# Nanobody design against a molluscan glycolipid transfer protein domain-containing protein

Target sequence: MATFNKDKKHDFNLEIVLDSFKKCISEDQKVILLEYLSAYHELCRFFKLTGQIFSFVARDLEKKMKAIEYHLNSQHGNSYKTVQSMVAFEVQNKTALVKHPHAAGTRTLIRLHQALEFILAFMIRIREGDEHELMSKLAWEVYIETLYQHHGWFTRKLAALAVYMLPTKKQLIDVMCKHDYDRVMELVQQVVETGQPVYNMIQEVLKSNDLLHAL

Starting nanobody, numbered sequentially rather than by an antibody scheme: QVQLQESGGGLVQAGGSLRLSCAASERLSSFASMGWFRQAPGREREFLAQIFVALGITYYAESVKDRTTISRDNAKNTVYLEMNNLNADDTGIYFCAASLDIWEGDEDEMDYWGQGTQVTVSS

In silico complex, binder last:
């Protein structure tokens, strides 16, 4: 069996994202929070390789993941094993949208969920797009469709700069996999196929609790 | 517990300049952004300037853009506001604020506020 890239310090490995999403849905159809965070940790490694602005975004996402991990390590940690149990616990206790002193896991999840919509949609556009499309144009179109409505003008300006500074499609693909184009495209498709059900399950949890527009 | 302390206010002559400091009790890297706001007597607080701390990227209210600079000194955990060509409309209490989160899109959602420093512009 071939062992894919094991260097965890500076090499992004799309197979790790795929493996984490595959493990994310339990037998009883719950989203396992630690596996969700594992996928996100690897995605943050990707952002850190992409440029300075995306490194800033990655550090922000890592702060959010730490906020969830704080609750996982608390006396209530058993409530945080799945997304469903976390949301139920925090809604019942009326803490789901709390910002201070520690952000609620649910509040934090909403932001990660919105970012994941962008990530998956962008992966679809990379897989389906032709080689002549500008990465900045693709990313901006996806941003308008996903994250734009959740951001104020200041964050929208940062986003515009970030997408403008995106590397070429070839450079992005090279970061995702150092082997070949066809393998990267196959992995991108599989990540979308395994990640979308995870996204959809979280979407339903948030929708059923009236949290889709709470922030 | 995060604390922000403004200094550098006081009486300034019209046409003059002002330089305010905001010292944070934590490293500036703990924040996503920091900004300056002001409130004139009887008016709502208004945005002046904001900086993404790690990137050094700045943004200014259009009304003050041409005479205002926000900057930071990471070693001193301090953010500065410089404003030139002051007039009476610049009189008010100036507040420093910090946000933990880039995903909150509204300056009204700043997480921490200083107590403010009075600036008075004499004619």
């Amino acid at each position: 069996m071939a062992t894919f890239n094991k260097d965890k310090k500076h090499d992004f490995n799309l197979e790790i994202v795929l493996d984490s999403f595959k493990k994310c849905i339990s037998e009883d159809q719950k989203v396992i929070l630690l596996e969700y965070l594992s996928a996100y940790h690897e995605l943050c490694r990707f952002f850190k390789l992409t440029g300075q602005i995306f490194s800033f975004v990655a550090r922000d996402l890592e702060k959010k993941m730490k906020a969830i991990e704080y609750h996982l390590n608390s006396q209530h940690g058993n409530s945080y094993k799945t997304v469903q149990s976390m949301v139920a616990f925090e809604v019942q206790n009326k803490t789901a949208l709390v910002k201070h002193p520690h952000a609620a896991g649910t509040r934090t999840l909403i932001r990660l969920h919105q970012a994941l919509e962008f990530i998956l949609a962008f992966m679809i556009r990379i897989r389906e797009g032709d080689e002549h499309e500008l990465m900045s144009k693709l990313a901006w179109e996806v941003y308008i469709e996903t994250l734009y409505q959740h951001h104020g003008w200041f964050t929208r300006k940062l986003a515009a700069l970030a997408v403008y500074m995106l590397p070429t499609k070839k450079q992005l693909i090279d970061v995702m996999c150092k082997h070949d184009y066809d393998r990267v495209m196959e992995l991108v498709q599989q990540v979308v196929e395994t990640g979308q059900p995870v996204y959809n399950m979280i979407q339903e949890v948030l929708k059923s609790n009236d949290l889709l527009h709470a922030l | 517990q995060v604390q922000l302390q403004e200094s550098g206010g006081g009486l300034v002559q019209a046409g003059g300049s002002l330089r305010l400091s905001c010292a944070a009790s934590e490293r500036l890297s703990s924040f996503a952004s920091m900004g300056w706001f002001r409130q004139a007597p009887g008016r709502e607080r208004e945005f002046l300037a904001q900086i993404f701390v790690a990137l050094g990227i700045t943004y200014y209210a259009e009304s003050v853009k041409d005479r205002t600079t926000i900057s930071r000194d990471n070693a001193k955990n301090t953010v500065y506001l410089e404003m030139n060509n002051l007039n009476a409309d610049d009189t008010g209490i100036y507040f420093c604020a910090a946000s933990l989160d880039i995903w909150e899109g509204d300056e009204d959602e700043m997480d921490y506020w200083g107590q403010g420093t009075q600036v008075t512009v004499s004619s």

All structures and binding effects described here come from computation, not measurement.

## F52R

With F52R, the binder is predicted to bind the target far less readily. Phe52, in CDR2, rests against a hydrophobic patch formed by the target's Phe56, Phe154 and Leu158. The arginine variant yields no reliable pose, so its contacts are unknown, but burying a charge among these side chains is probably costly. The starting design remains the template.

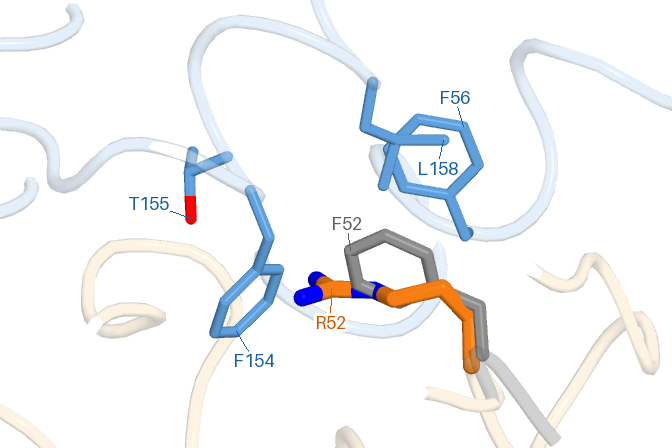
F52R beside target Phe56, Phe154, Thr155 and Leu158, with the old side chain in gray, the new one in orange and target residues in blue. The close-ups each come from a single predicted structure, whose polar contacts are dashed; the text counts only contacts that most of the models share.

## F52W

Against the target, the F52W variant is predicted to perform far better than the template. Trp52 keeps the contacts with target Phe56, Phe154 and Leu158, and its larger ring probably fills the patch more completely.

In CDR3, Asp106 gains packing against target Gly152 and hydrogen bonds to the backbone of Trp153 and Phe154, while the binder's Trp103 loses its hydrogen bond to Asp60 and its contact with Leu61. F52W is carried forward.

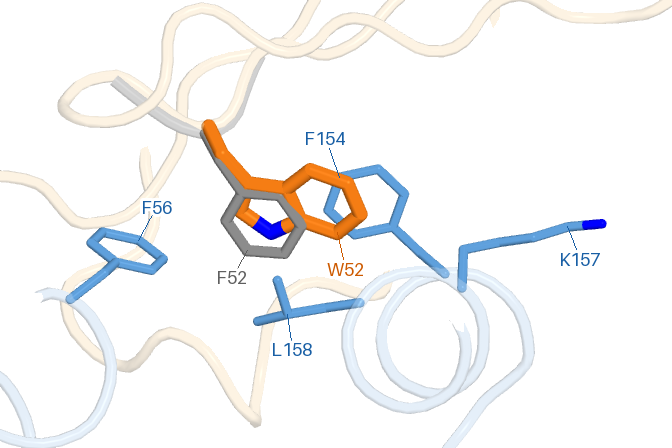
F52W with target Phe56, Phe154, Lys157 and Leu158.

## Y112F

Judged against the template, the Y112F variant's predicted hold is neither firmer nor looser. Tyr112 in CDR3 only grazes the target's loop residue His100, and phenylalanine packs against it. The hydroxyl appears to contribute little, and the template keeps tyrosine.

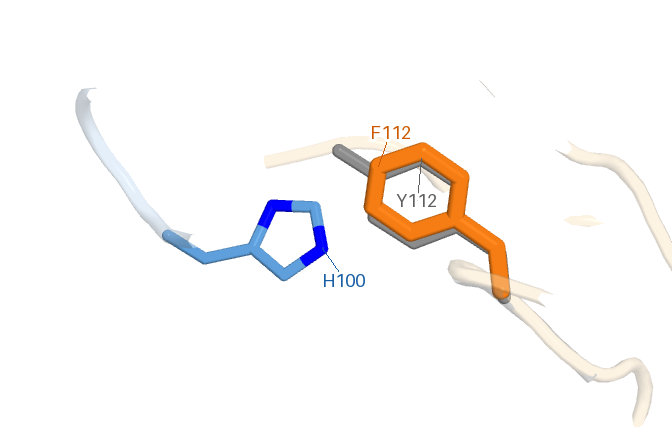
Y112F with target His100.

## D101P

Given D101P, the binder is expected to bind far less readily. Asp101 in CDR3 forms a salt bridge with target Lys64, although it also lies near the like-charged Asp60. Proline removes the charge and restricts the backbone, and either could be responsible. The variant has no dependable pose to separate these explanations, and Asp101 stays.

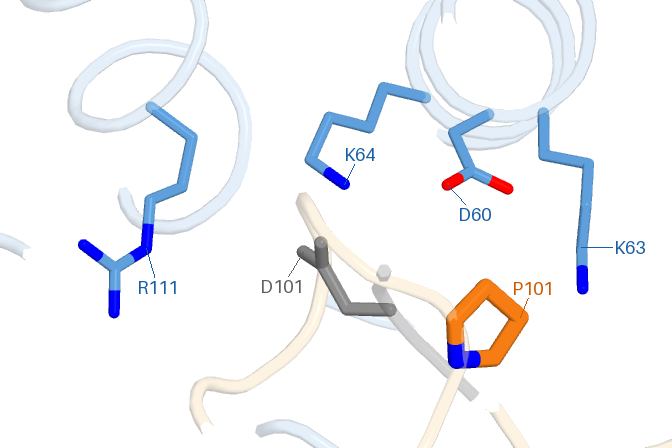
D101P with target Asp60, Lys63, Lys64 and Arg111.

## A54E

The A54E variant is predicted to outperform the template. Ala54 in CDR2 touches target Phe56. Glutamate preserves that contact and reaches Arg59 to form a salt bridge, while the binder's Ser29 gains a backbone hydrogen bond with Lys63. An acid plausibly suits this spot because the hydrophobic patch borders a positive charge. The template becomes F52W/A54E.

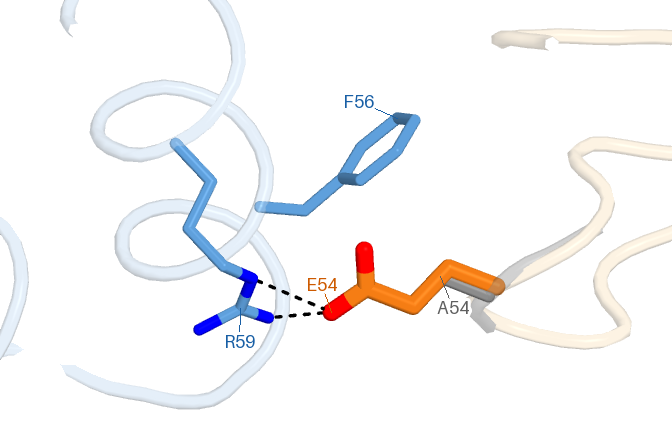
A54E with target Phe56 and Arg59.

## E109T

The E109T variant's computed hold on the target is about as firm as the template's. Glutamate and threonine at this CDR3 position both make only marginal contact with target Lys99, so the charge seems dispensable. The binder's Asp106 loses its hydrogen bond to the Phe154 backbone without evident cost. The substitution is not kept.

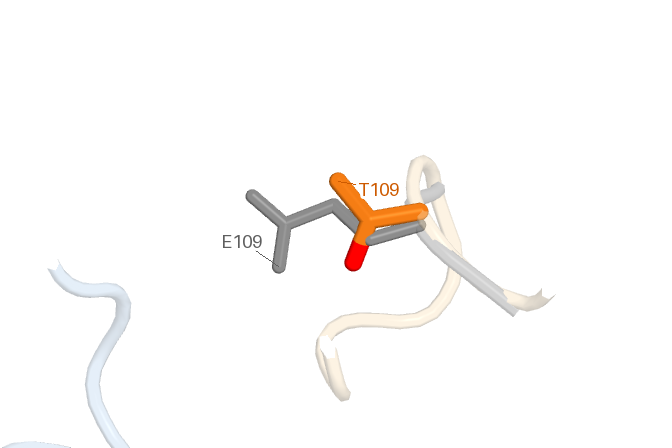
E109T, with no target residue near enough to be drawn.

## D101N

With D101N, the binder is predicted to engage the target much less readily. Asparagine resembles aspartate in size but is neutral. The packing and salt bridge with target Lys64 disappear, leaving only glancing contact with Asp60 and Lys63.

The pose also shifts. Binder residues Trp52, Ile102 and Trp103 find new packing, but the Glu54 bridge to Arg59, the Ser29 bond to Lys63 and the Trp52 contact with Thr155 are lost. Together with D101P, this suggests that the charge helps position the binder, outweighing any repulsion from target Asp60. Asp101 is retained.

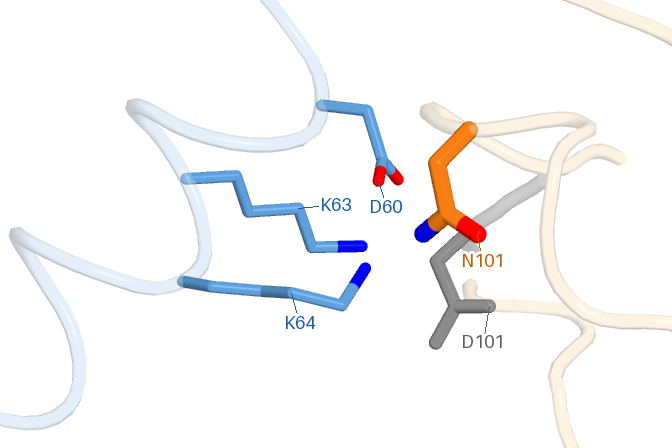
D101N with target Asp60, Lys63 and Lys64.

## W52F

Against the target, the W52F reversion is predicted to perform far worse than the template. Here Trp52 covers target Phe56, Phe154, Thr155 and Leu158, and phenylalanine no longer reaches Thr155. The binder's Trp103 gains contact with Val57 and recovers its hydrogen bond to Asp60, evidently without compensating. The larger ring appears to matter with Glu54 present too, and it stays.

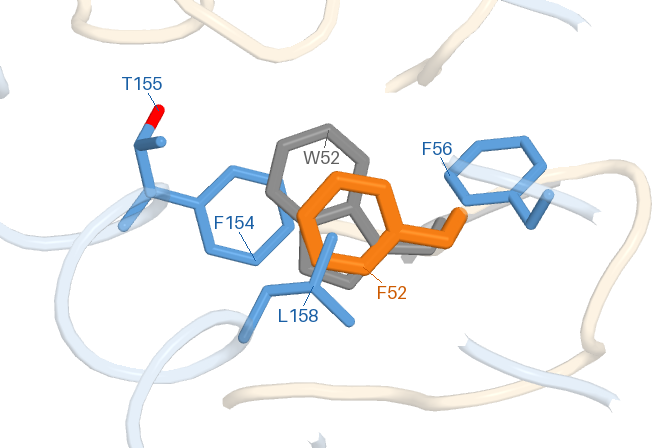
W52F with target Phe56, Phe154, Thr155 and Leu158.

## I57F

Compared with the template, the I57F variant has a looser predicted hold. Ile57 in CDR2 packs against target Ile53. Phenylalanine adds contact with Leu161, but the binder's Asp106 loses its bond to the Phe154 backbone. That bond also disappears harmlessly in E109T, so the contacts do not clearly explain the decline. Ile57 remains.

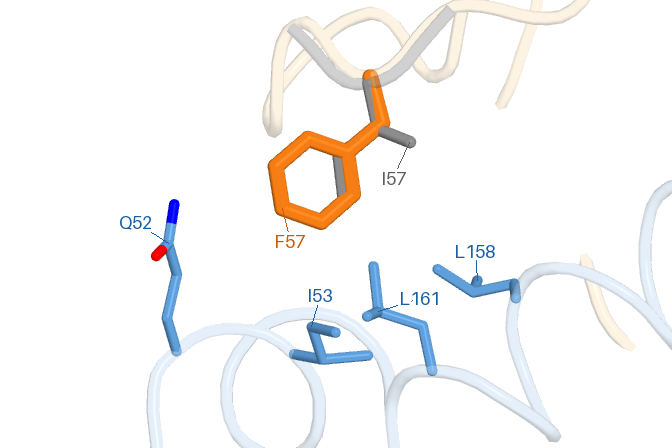
I57F with target Gln52, Ile53, Leu158 and Leu161.

## L55V

Carrying L55V, the binder is expected to bind much as before. Leu55 in CDR2 lies against target Gln52, Ile53 and Phe56. The shorter valine keeps only Phe56, while the neighboring Glu54 gains packing against target Arg59. Contact with Gln52 and Ile53 seems expendable, but nothing is gained overall and the template keeps leucine.

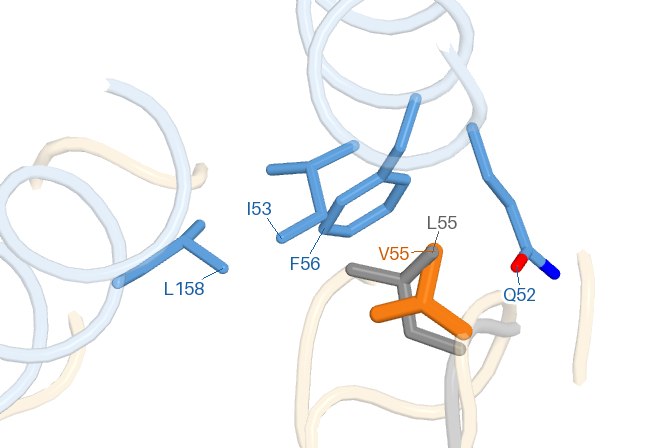
L55V with target Gln52, Ile53, Phe56 and Leu158.

## I57W

The I57W variant is predicted to fare worse against the target than the template does. Tryptophan retains the contact with target Ile53 and extends to Leu158 and Leu161. As with phenylalanine, wider contact brings no benefit, so this position may suit a compact aliphatic side chain better than a rigid ring. Ile57 is kept.

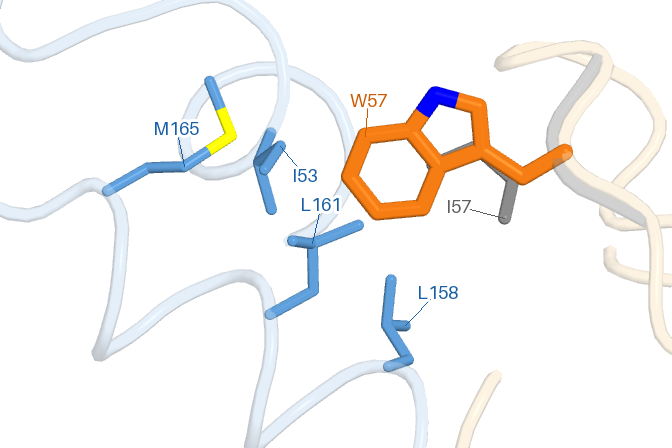
I57W with target Ile53, Leu158, Leu161 and Met165.

## W52V

Judged against the template, the W52V variant's modelled hold is far looser. Valine still touches target Phe56 and Phe154 but falls short of Thr155 and Leu158. The binder's Ile102 also loses its packing with Val57 and its backbone hydrogen bond to Asp60, and Ser29 loses its bond to Lys63. Hydrophobicity alone seems insufficient here, with the bulk of tryptophan perhaps also steadying CDR3. Trp52 stays.

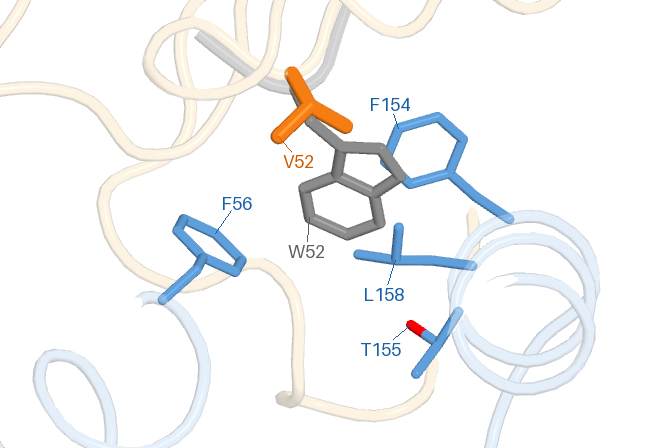
W52V with target Phe56, Phe154, Thr155 and Leu158.

## L55F

With L55F, the binder is predicted to bind far less readily. Phenylalanine meets target Gln52, Ile53 and Phe56, just as leucine does. Binder residues 102 to 104 gain contacts, but Trp52 loses target Thr155. Since valine is tolerated, the ring may be too bulky and disturb the seating of Trp52, though the contacts leave the size of the drop unexplained. Leu55 remains.

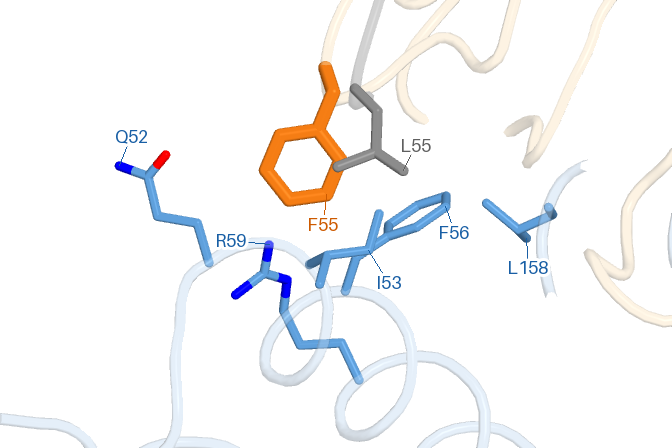
L55F with target Gln52, Ile53, Phe56, Arg59 and Leu158.

## S30R

Against the target, the S30R variant is predicted to perform on par with the template. Ser30 in CDR1 just brushes target Lys63. Arg30 forms a backbone hydrogen bond with that lysine, but its positive side chain gains no salt bridge. The position appears peripheral, and serine stays.

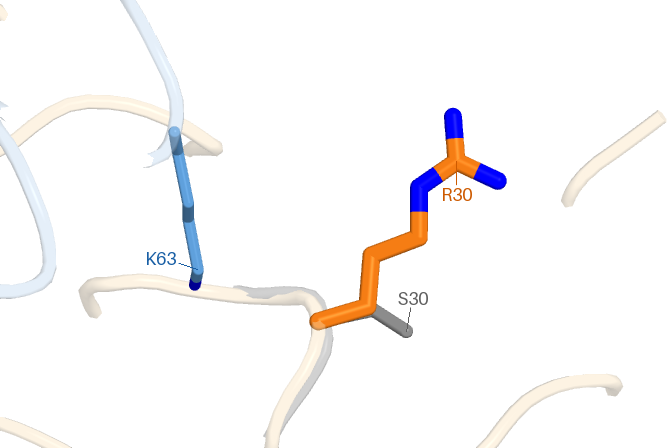
S30R with target Lys63.

## G105Y

The G105Y variant's predicted hold is looser than the template's. Gly105 in CDR3 lightly touches target Phe154 and Thr155, whereas tyrosine skims Gly152 and Trp153 without packing firmly.

The binder's Asp101 gains a salt bridge to Lys99 and moves away from Asp60, but Asp106 loses its packing with Gly152 and Ser29 its bond to Lys63. Glycine may allow a loop shape that a bulky residue disturbs, and the template retains it.

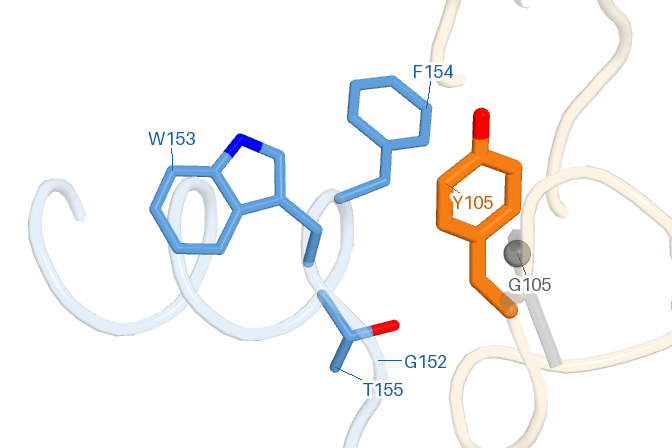
G105Y with target Gly152, Trp153, Phe154 and Thr155.

## W103T

Given W103T, the binder is expected to bind about as readily as before. Trp103 in CDR3 packs against target Leu61, Lys64, Arg111, Ala115, Leu147 and His151, and hydrogen bonds to Gln114 and His151. Threonine packs only against Arg111 and His151, with a hydrogen bond to Arg111. Elsewhere, the binder's Ile102 gains Leu158 and Tyr59 loses Trp153.

The large ring apparently contributes less than its contacts imply, perhaps because much of its surroundings is polar or charged. The template is unchanged.

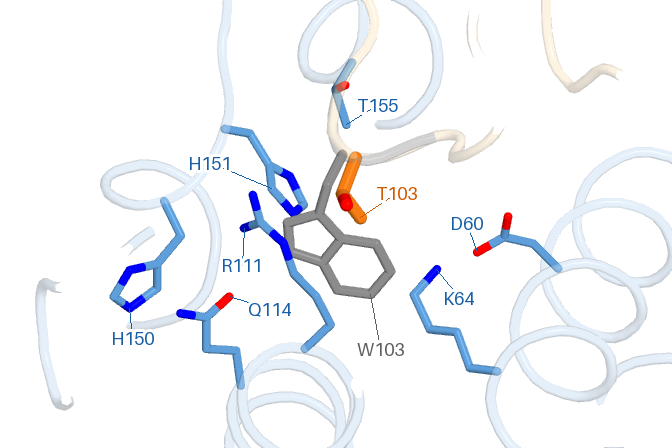
W103T with target Asp60, Lys64, Arg111, Gln114, His150, His151 and Thr155.

## Y112F with F52W/A54E

In this background, the Y112F variant is again predicted to perform on par with the template. Both rings pack against target His100, which supports the inference that the hydroxyl is unimportant. Tyr112 is retained.

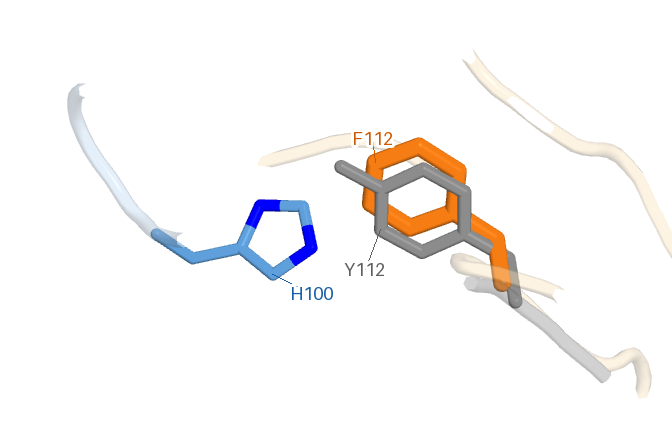
Y112F with target His100.

## W103E

Judged against the template, the W103E variant's predicted hold is firmer. Glutamate gives up much of the tryptophan's packing and its hydrogen bonds, but still contacts target Arg111 and His151 and forms a salt bridge with Lys64, despite lying near Asp60. The binder's Asp101 gains a bridge to Lys99 and Ile102 gains contact with Leu158, while Ser29 loses its bond to Lys63.

Threonine also shrinks this side chain and brings Ile102 against Leu158, yet merely matches the template, so the negative charge is the likelier source of the gain. W103E is carried forward.

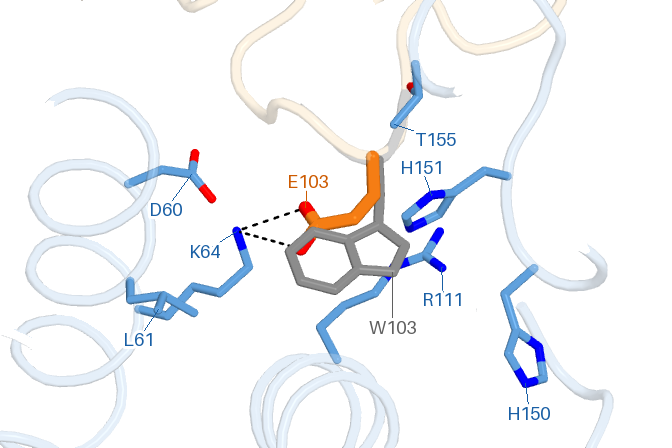
W103E with target Asp60, Leu61, Lys64, Arg111, His150, His151 and Thr155.

## The resulting design

The best design overall is F52W/A54E/W103E. It is predicted to bind far better than the starting nanobody, and its interface is modelled with confidence.

Final sequence: QVQLQESGGGLVQAGGSLRLSCAASERLSSFASMGWFRQAPGREREFLAQIWVELGITYYAESVKDRTTISRDNAKNTVYLEMNNLNADDTGIYFCAASLDIEEGDEDEMDYWGQGTQVTVSS

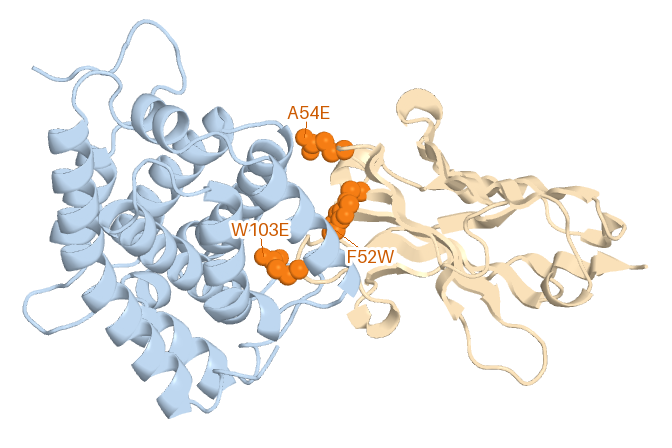
The final complex, with the target in pale blue, the binder in pale orange and the side chains changed by F52W/A54E/W103E as orange spheres.

## What this target wants from a binder

The predictions favor a large aromatic on the target's hydrophobic patch of Phe56, Phe154 and Leu158. Tryptophan at binder position 52 does far better than phenylalanine, valine or arginine. Nearby, the binder's Ile102 packs on the same patch, and Phe47 and Tyr59 meet target Trp153, although these positions are untested.

Beside the patch, the predictions favor acids facing the target's basic residues: Glu54 for Arg59, Asp101 for Lys64 and Lys99, and Glu103 for Lys64. The binder's Glu104 and Asp111, also untested, extend this pattern with salt bridges among target Lys99, Arg107 and Arg111.

Modest aliphatic side chains are favored at binder positions 55 (leucine or valine) and 57 (isoleucine), and glycine at 105, while the substitutions tried at 30, 109 and 112 make little predicted difference. The changes to avoid are shrinking or charging position 52, removing the acid at 101, and placing aromatic rings at 55, 57 or 105, even where they touch more of the target.